# A minibinder against FeoC, substitution by substitution

A methionine at the very start of the target's chain offers its flexible, nonpolar side chain beside a helical surface of hydrophobic and charged residues. The target is a transcriptional regulator HTH-type FeoC domain-containing protein from Pseudomonadota, and its partner is a 93-residue minibinder.

Target sequence: MILSELRNYLQDKRRVTLNDLVLHFHVDANALRGMLGKWISKGKVRISPAGSNCGSSCCKCDPLLTEIYEWVD

Starting binder sequence: SKEKAAEEALDLIKEVLEDVDDKDVRKLFLRDLRMVRRHFEEVLAGLGGDPEEEMKAVARAMIEFLDDIRTLFDDVDEELASEIYSHAGEILN

Predicted starting complex, target first:
């Protein structure tokens, strides 16, 4: 199911952008934020604005592309 | 019957999801439920492998799905959840 697949993916990759999750799972960003938000409140996931990859084609980055979710041990 | 138990469990899971307040998460989980129901209907049509083992796979998917819902939502009706687990248990036995 989507929640267990998301957990396994995040545990494997360790650090992902919200956009990576949208492209991989084909799931709406708001639904992903909802699920990730629950895990953040439980201390399972951390959100970090650091590590932006903006600089290949755009001067301004969409926050969706710069939000980094990290699985917390 | 196991088929009746599976249909009742799927209907009850749908009722649980209809009460989810987050519309985006509700829509996503309803999509997942439709996939489980499709699997059940394929088993009834004789598609796939051994019907008994496929029905058990459906039951395990229902349990996993309910567990996921309850992980995200603390206010799931305990009586509904108990009935769903009971129906899934009938299938697995």
């Amino acid at each position: 199911m989507i929640l267990s697949e998301l957990r396994n993916y995040l545990q494997d990759k360790r650090r992902v952008t919200l956009n990576d999750l949208v492209l991989h799972f084909h799931v709406d960003a708001n639904a992903l934020r909802g699920m990730l938000g629950k895990w953040i409140s439980k201390g399972k996931v951390r959100i970090s604005p650091a590590g932006s990859n903006c600089g290949s084609s755009c001067c301004k980055c969409d926050p969706l592309l710069t939000e980094i979710y990290e699985w917390v041990d | 019957s196991k088929e009746k138990a599976a249909e009742e469990a799927l209907d009850l899971i749908k009722e649980v999801l209809e009460d989810v307040d987050d519309k985006d998460v509700r829509k996503l989980f309803l999509r997942d439920l439709r996939m489980v129901r499709r699997h059940f209907e394929e088993v009834l049509a004789g598609l796939g492998g051994d019907p008994e083992e496929e029905m058990k796979a459906v039951a395990r998917a229902m349990i996993e799905f309910l567990d996921d819902i309850r992980t995200l939502f603390d206010d799931v009706d305990e009586e509904l959840a108990s009935e769903i687990y009971s129906h899934a248990g009938e299938i697995l036995n």

Every structure and binding outcome here is computed, not measured. Each design is compared with the parent sequence, the best up to that point, and all substitutions are in the binder.

At the start, binder helix 2 lies against target Met1, Ile2, Val27, Asn30, Ala31 and Met35. Helix 3 shares the two methionines and also reaches target Leu3, Lys38 and Lys42.

## The two contact helices

Is predicted binding lower or higher after Val25→Ser? Lower. Binder Val25, on helix 2, rests against target Ala31. Serine replaces a nonpolar branch with a hydroxyl that is costly to bury, which probably weakens that contact. The variant has no reliable placement on the target, so its own contacts are unknown.

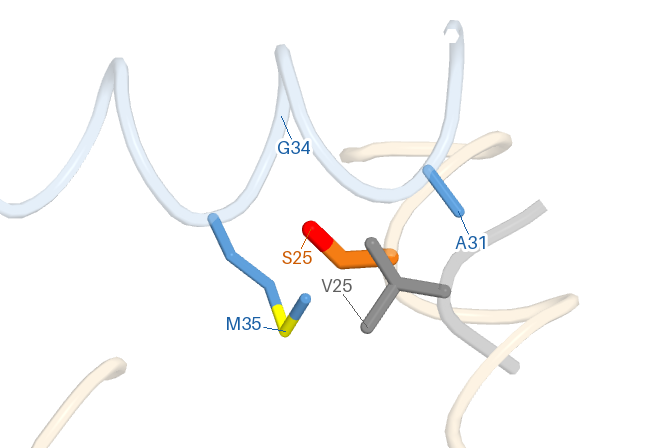
Val25→Ser beside target Ala31, Gly34 and Met35, with the old side chain gray, the new one orange and target residues blue. Here and below, any dashes link polar atoms that lie close in one sampled model; a bond that most other predictions lack is treated as absent in the text.

Is Phe29→Asn/Glu64→Pro harmful or helpful to the modelled complex? Very harmful. Binder Phe29 covers target Ile2 and Met35, while binder Glu64 only grazes target Ser4. Asparagine gives up the aromatic surface, and proline may disrupt helix 3. Either could explain why no dependable binding arrangement emerges.

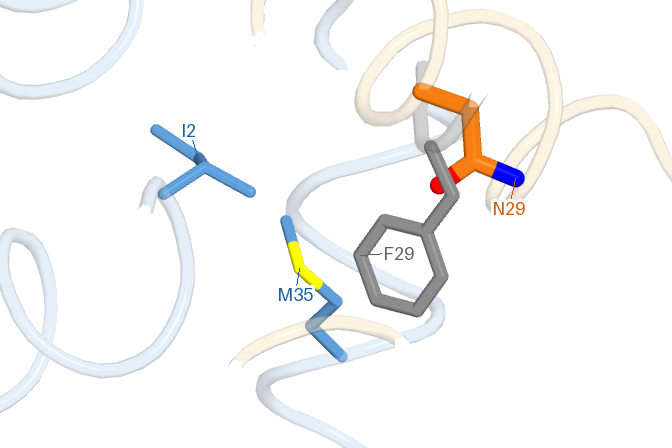
Phe29→Asn, with the variant laid onto the parent's pose, beside target Ile2 and Met35.

Should we expect Thr71→Trp to boost binding? No, expect essentially no change. Binder Thr71, on helix 3, makes a backbone hydrogen bond to target Lys42. Tryptophan keeps it and leans on target Trp39 and Lys42, while binder Asp68 gains a hydrogen bond to target Ser4. Extra contact alone seems insufficient here, and the parent sequence stands.

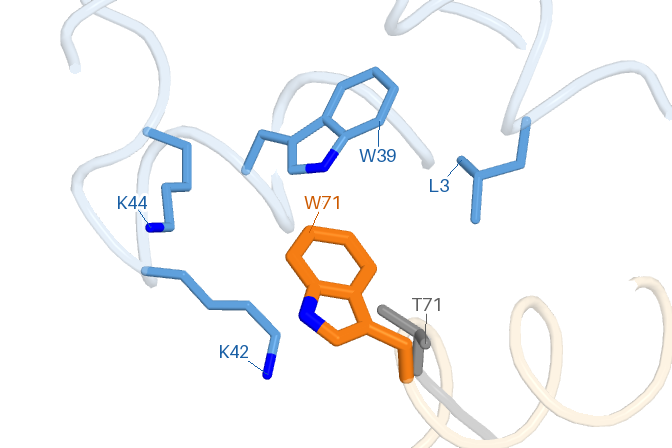
Thr71→Trp among target Leu3, Trp39, Lys42 and Lys44.

Is the Asp32→Tyr/Asp68→Trp design predicted to bind more strongly? No, it appears to bind far more weakly. Binder Asp32 touches target Met1 and Ile2 and hydrogen-bonds to the latter's backbone, while binder Asp68 lies against target Leu3. Two large rings may crowd the target's N-terminus, but the variant cannot be placed with confidence, and neither substitution can be blamed alone.

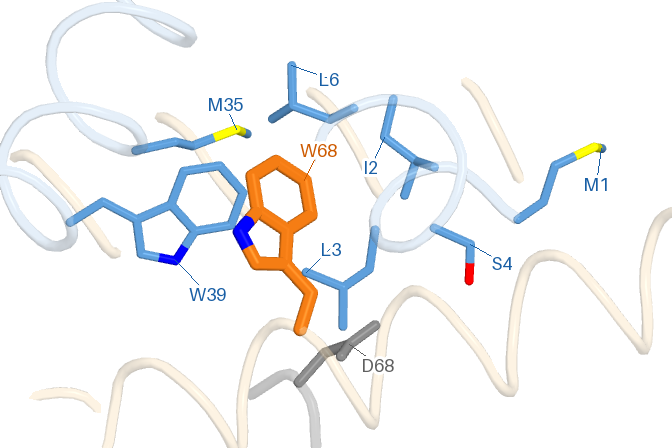
Asp68→Trp near target Met1, Ile2, Leu3, Ser4, Met35 and Trp39.

Does modelled binding fall or rise after Asp24→Leu/Leu28→Trp? It falls. Binder Asp24 meets target Asn30 and Ala31, close to the like charge of target Asp28. Binder Leu28 fits among target Ile2, Val27 and Met35. Removing a repulsion sounds useful, but leucine may suit the polar edge poorly, or tryptophan may overfill the hydrophobic patch. There is no trustworthy pose to distinguish these possibilities.

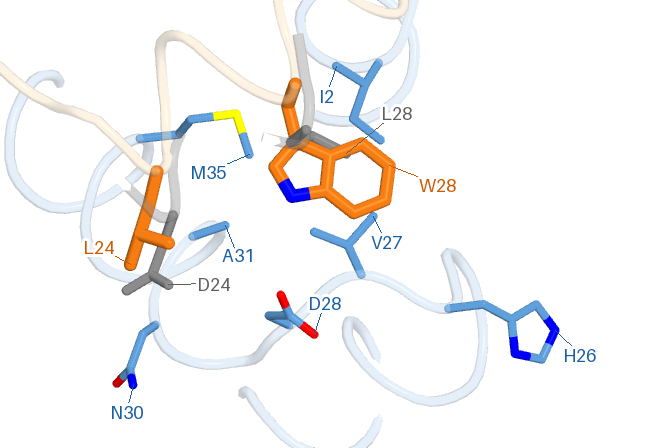
Asp24→Leu/Leu28→Trp facing target Ile2, Val27, Asp28, Asn30, Ala31 and Met35.

## Helix 3 and the edges of the site

Does Thr71→Glu harm or help the predicted complex? It helps greatly. Glutamate retains the backbone hydrogen bond to target Lys42, forms salt bridges with target Arg7 and Lys44, and both touches and hydrogen-bonds to target Trp39. Nearby, binder Asp68 gains a hydrogen bond to target Ser4 and a salt bridge with target Arg7, and binder Leu72 reaches target Trp39.

A carboxylate can attract two basic side chains while accepting a hydrogen bond from an indole, which likely explains why it achieves what tryptophan's bulk does not. This design becomes the parent sequence.

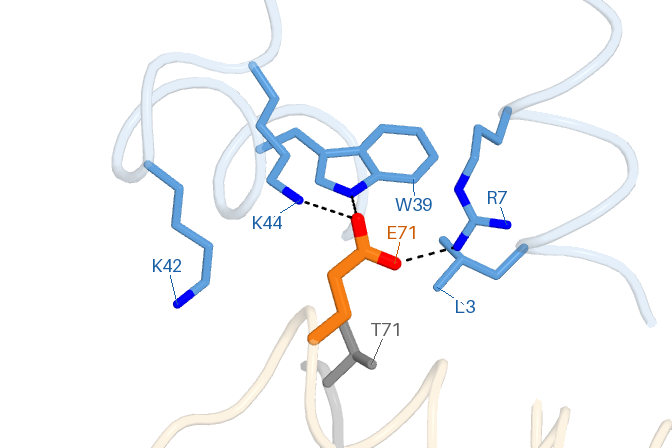
Thr71→Glu among target Leu3, Arg7, Trp39, Lys42 and Lys44.

Is Glu71→Ser likely to boost binding? No, expect a decline. Serine only brushes target Leu3, Trp39 and Lys42, and the salt bridges and hydrogen bonds at this position disappear. Polarity apparently cannot stand in for glutamate's reach and charge.

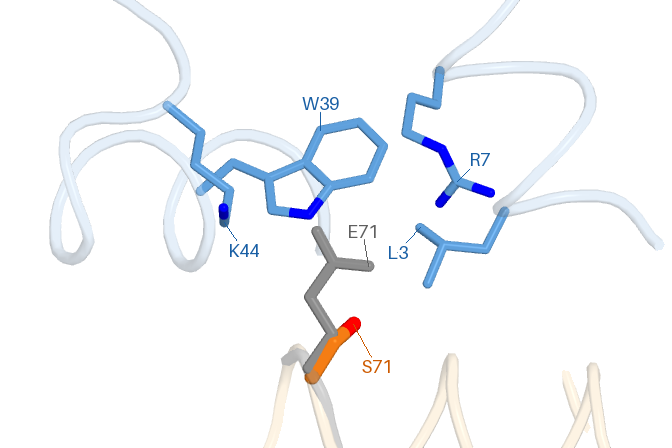
Glu71→Ser beside target Leu3, Arg7, Trp39 and Lys44.

Is the Leu72→Ile design predicted to bind more strongly? No, it appears comparable. Binder Leu72 nestles among target Leu3, Met35, Lys38 and Trp39, and isoleucine keeps all but the methionine. An aliphatic side chain of equal size seems adequate despite its different branching. The parent sequence keeps leucine.

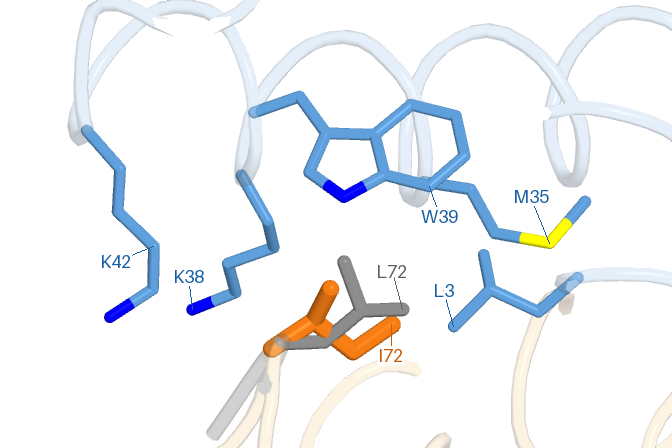
Leu72→Ile among target Leu3, Met35, Lys38, Trp39 and Lys42.

Is computed binding lower or higher after Asp24→Met? Lower. On helix 2, methionine removes the like-charge pairing and lies against target Asp28 and Ala31, but loses target Asn30. Both designs with a hydrophobic residue here fare worse, suggesting that a short polar side chain suits this edge despite the neighboring charge.

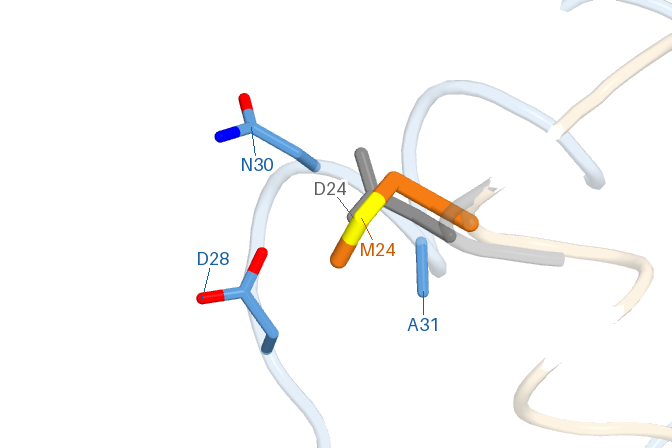
Asp24→Met beside target Asp28, Asn30 and Ala31.

Is Asp68→Ser/Glu71→Gln harmful or helpful to the modelled complex? Severely harmful. Binder Ser68 still touches target Leu3 but lacks aspartate's links to target Ser4 and Arg7. Binder Gln71 merely skims target Arg7 and Lys42, without glutamate's salt bridges or hydrogen bonds. Since glutamine is about as long as glutamate, lost charge is a plausible cause, although each position's share is unknown.

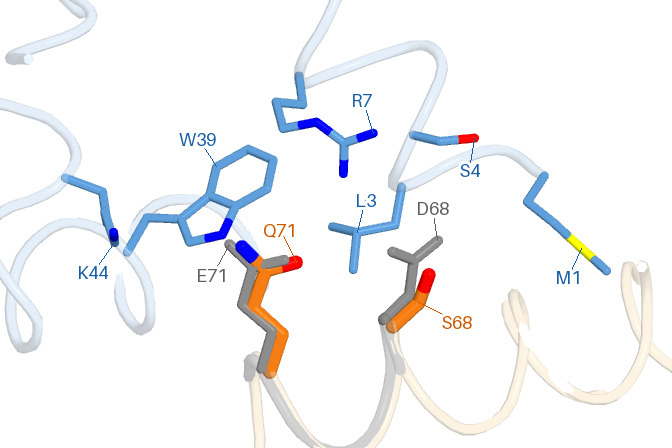
Asp68→Ser/Glu71→Gln facing target Leu3, Ser4, Arg7, Trp39 and Lys44.

## Around the target's N-terminus and Lys38

Should we expect Asp32→Ser/Asp74→Pro to strengthen binding? No, expect about the same. Binder Ser32 scarcely reaches target Met1 and Ile2 and loses the backbone hydrogen bond. In the binder's loop, Pro74 gives up aspartate's salt bridge with target Lys42, while binder Leu28 picks up target Ala31. Neither lost polar contact looks essential, and the parent sequence is unchanged.

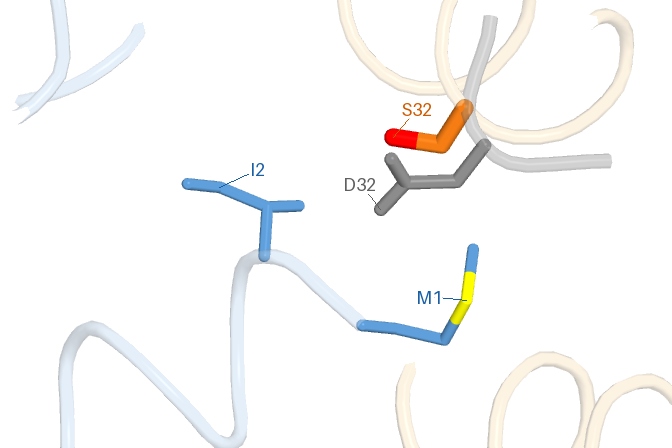
Asp32→Ser beside target Met1 and Ile2.

Is the Asp21→Thr design predicted to hold the target more tightly? No, it appears to bind much more weakly. Binder Asp21, in a loop, makes only glancing contact with target Lys38, and threonine has no consistent partner. Binder Phe29 loses target Ile2, while binder Leu28 and Glu64 gain target Ala31 and Met1, respectively. These small shifts do not explain so large a drop.

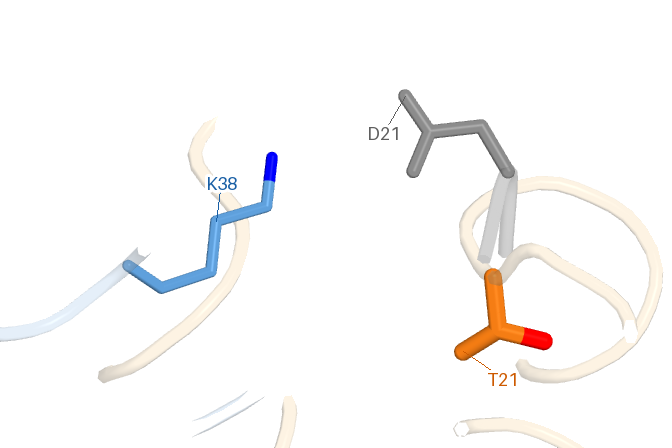
Asp21→Thr near target Lys38.

Is predicted binding lower or higher after Val25→Ile/Leu72→Tyr? Much lower. In the parent, binder Val25 touches target Ala31, Gly34 and Met35; isoleucine keeps only the alanine. Binder Tyr72 leaves target Leu3 and Trp39, lying against target Gly34, Met35 and Lys38, with a backbone hydrogen bond to that lysine.

Binder Asp74 gains a salt bridge to the same lysine, but binder Asp24 loses target Asn30 and Ala31, and binder Phe29 loses target Met35. Together, the larger side chains may push the helices out of their close fit.

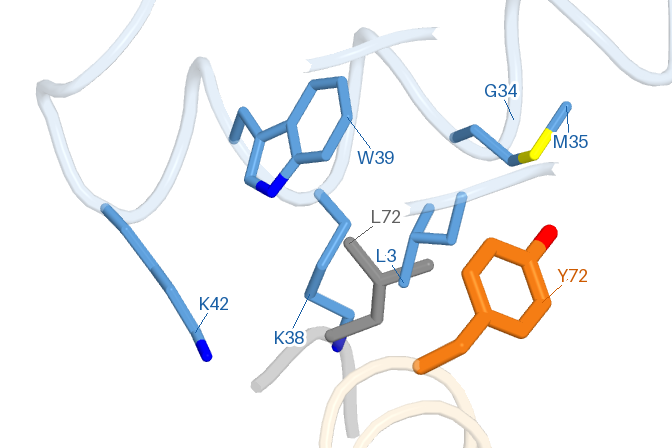
Leu72→Tyr among target Leu3, Gly34, Met35, Lys38, Trp39 and Lys42.

Does Asp32→Pro harm or help the computed complex? It does great harm. No convincing pose remains in which to trace the former contacts with target Met1 and Ile2. Because the design containing Ser32 tolerates weakening them, the likelier cause is proline itself, which lacks a backbone amide hydrogen and can distort helix 2.

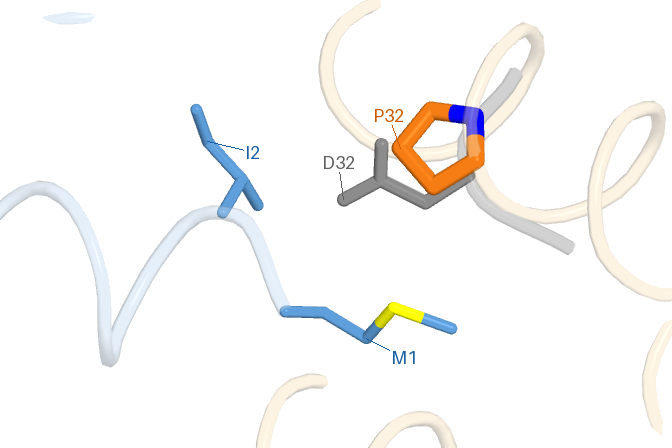
Asp32→Pro beside target Met1 and Ile2.

Should Asp32→Arg/Val36→Phe boost binding? No, expect little difference. Binder Arg32 only grazes target Ile2, Phe25 and Val27, and binder Phe36 loses valine's contact with target Met1. Binder Leu28 trades target Ile2 for Ala31, binder Glu71 gains target Leu3, and binder Glu64 and Asp68 lose hydrogen bonds to target Ser4. This region seems able to absorb considerable rearrangement, but neither substitution is carried forward.

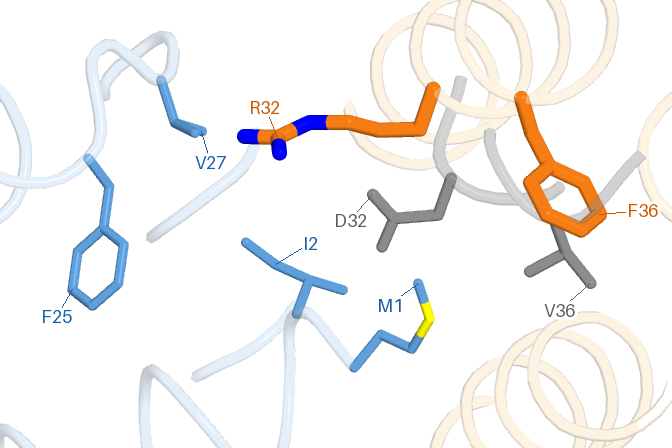
Asp32→Arg/Val36→Phe near target Met1, Ile2, Phe25 and Val27.

Is the Phe65→Leu/Phe73→Tyr design predicted to bind more strongly? Yes, it appears to. Binder position 65 still touches target Met1, and loop position 73 still touches target Lys38. Elsewhere, binder Leu28, Glu64 and Glu71 gain target Ala31, Met1 and Leu3, respectively, while binder Phe29 loses target Ile2 and binder Val36 loses target Met1.

Each of those gains also occurs in a design that does not improve, so the contacts offer no clear explanation. Neither substitution is tested alone, and both enter the parent sequence.

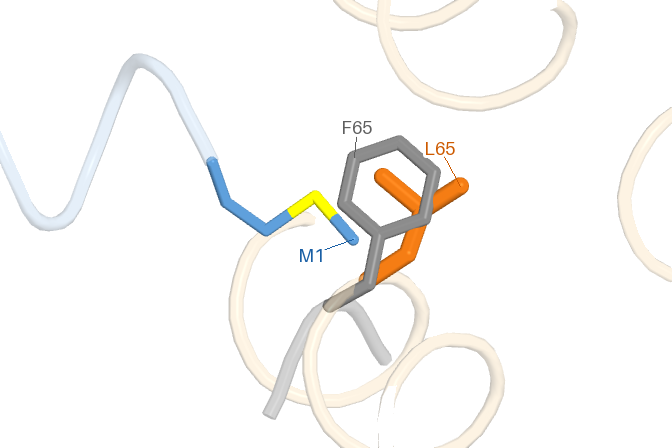
Phe65→Leu beside target Met1.

Is modelled binding lower or higher after Leu28→Val? Higher. Valine keeps target Ile2 and Met35 but releases target Val27 and Ala31, and binder Phe29 loses target Met35. Binder Arg31 now settles against target Ile2 and hydrogen-bonds to the backbone of target His26. The shorter side chain may make room for this arginine, and the substitution is kept.

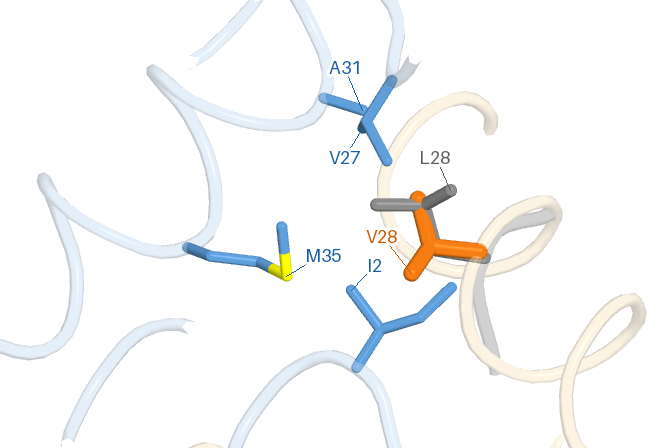
Leu28→Val among target Ile2, Val27, Ala31 and Met35.

## The whole interface

The best design carries Leu28→Val/Phe65→Leu/Thr71→Glu/Phe73→Tyr. It is predicted to bind far better than the start, with a confidently modelled interface.

Final binder sequence: SKEKAAEEALDLIKEVLEDVDDKDVRKVFLRDLRMVRRHFEEVLAGLGGDPEEEMKAVARAMIELLDDIRELYDDVDEELASEIYSHAGEILN

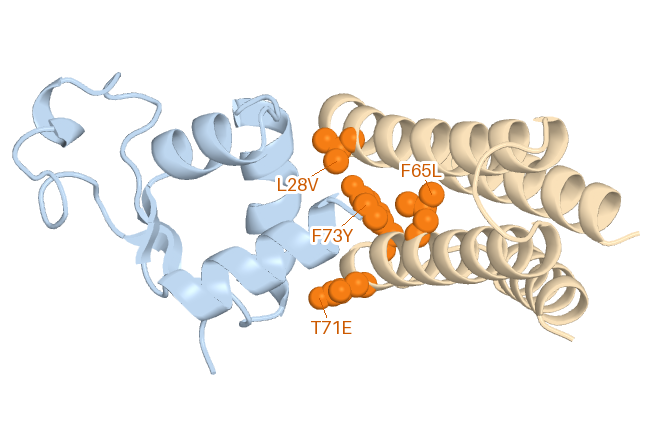
The final complex, with the target pale blue, the binder pale orange and side chains that differ from the start as orange spheres.

The predictions most clearly favor glutamate at binder position 71, where it reaches target Arg7, Lys44 and Trp39. Threonine, serine and tryptophan all do less well. Beside it, they favor keeping binder Asp68 against target Leu3 and Ser4, and leucine or isoleucine at position 72. Binder Leu65 and Tyr73 are favored as a pair.

On helix 2, the predictions favor compact nonpolar side chains, with valine at binder positions 25 and 28 around target Met35 and room for binder Arg31 to reach the target's backbone. They also favor retaining binder Asp21 and Asp24, although contacts alone would not suggest it. Binder position 32 is more permissive, accepting serine or arginine in the combinations tried.

The designs predicted to bind worse point to what to avoid: proline within the contact helices, small polar residues in place of hydrophobic contacts, loss of the acids facing target Arg7, and probably large aromatic rings at binder positions 28, 68 and 72, though each of those rings is tried only alongside another substitution.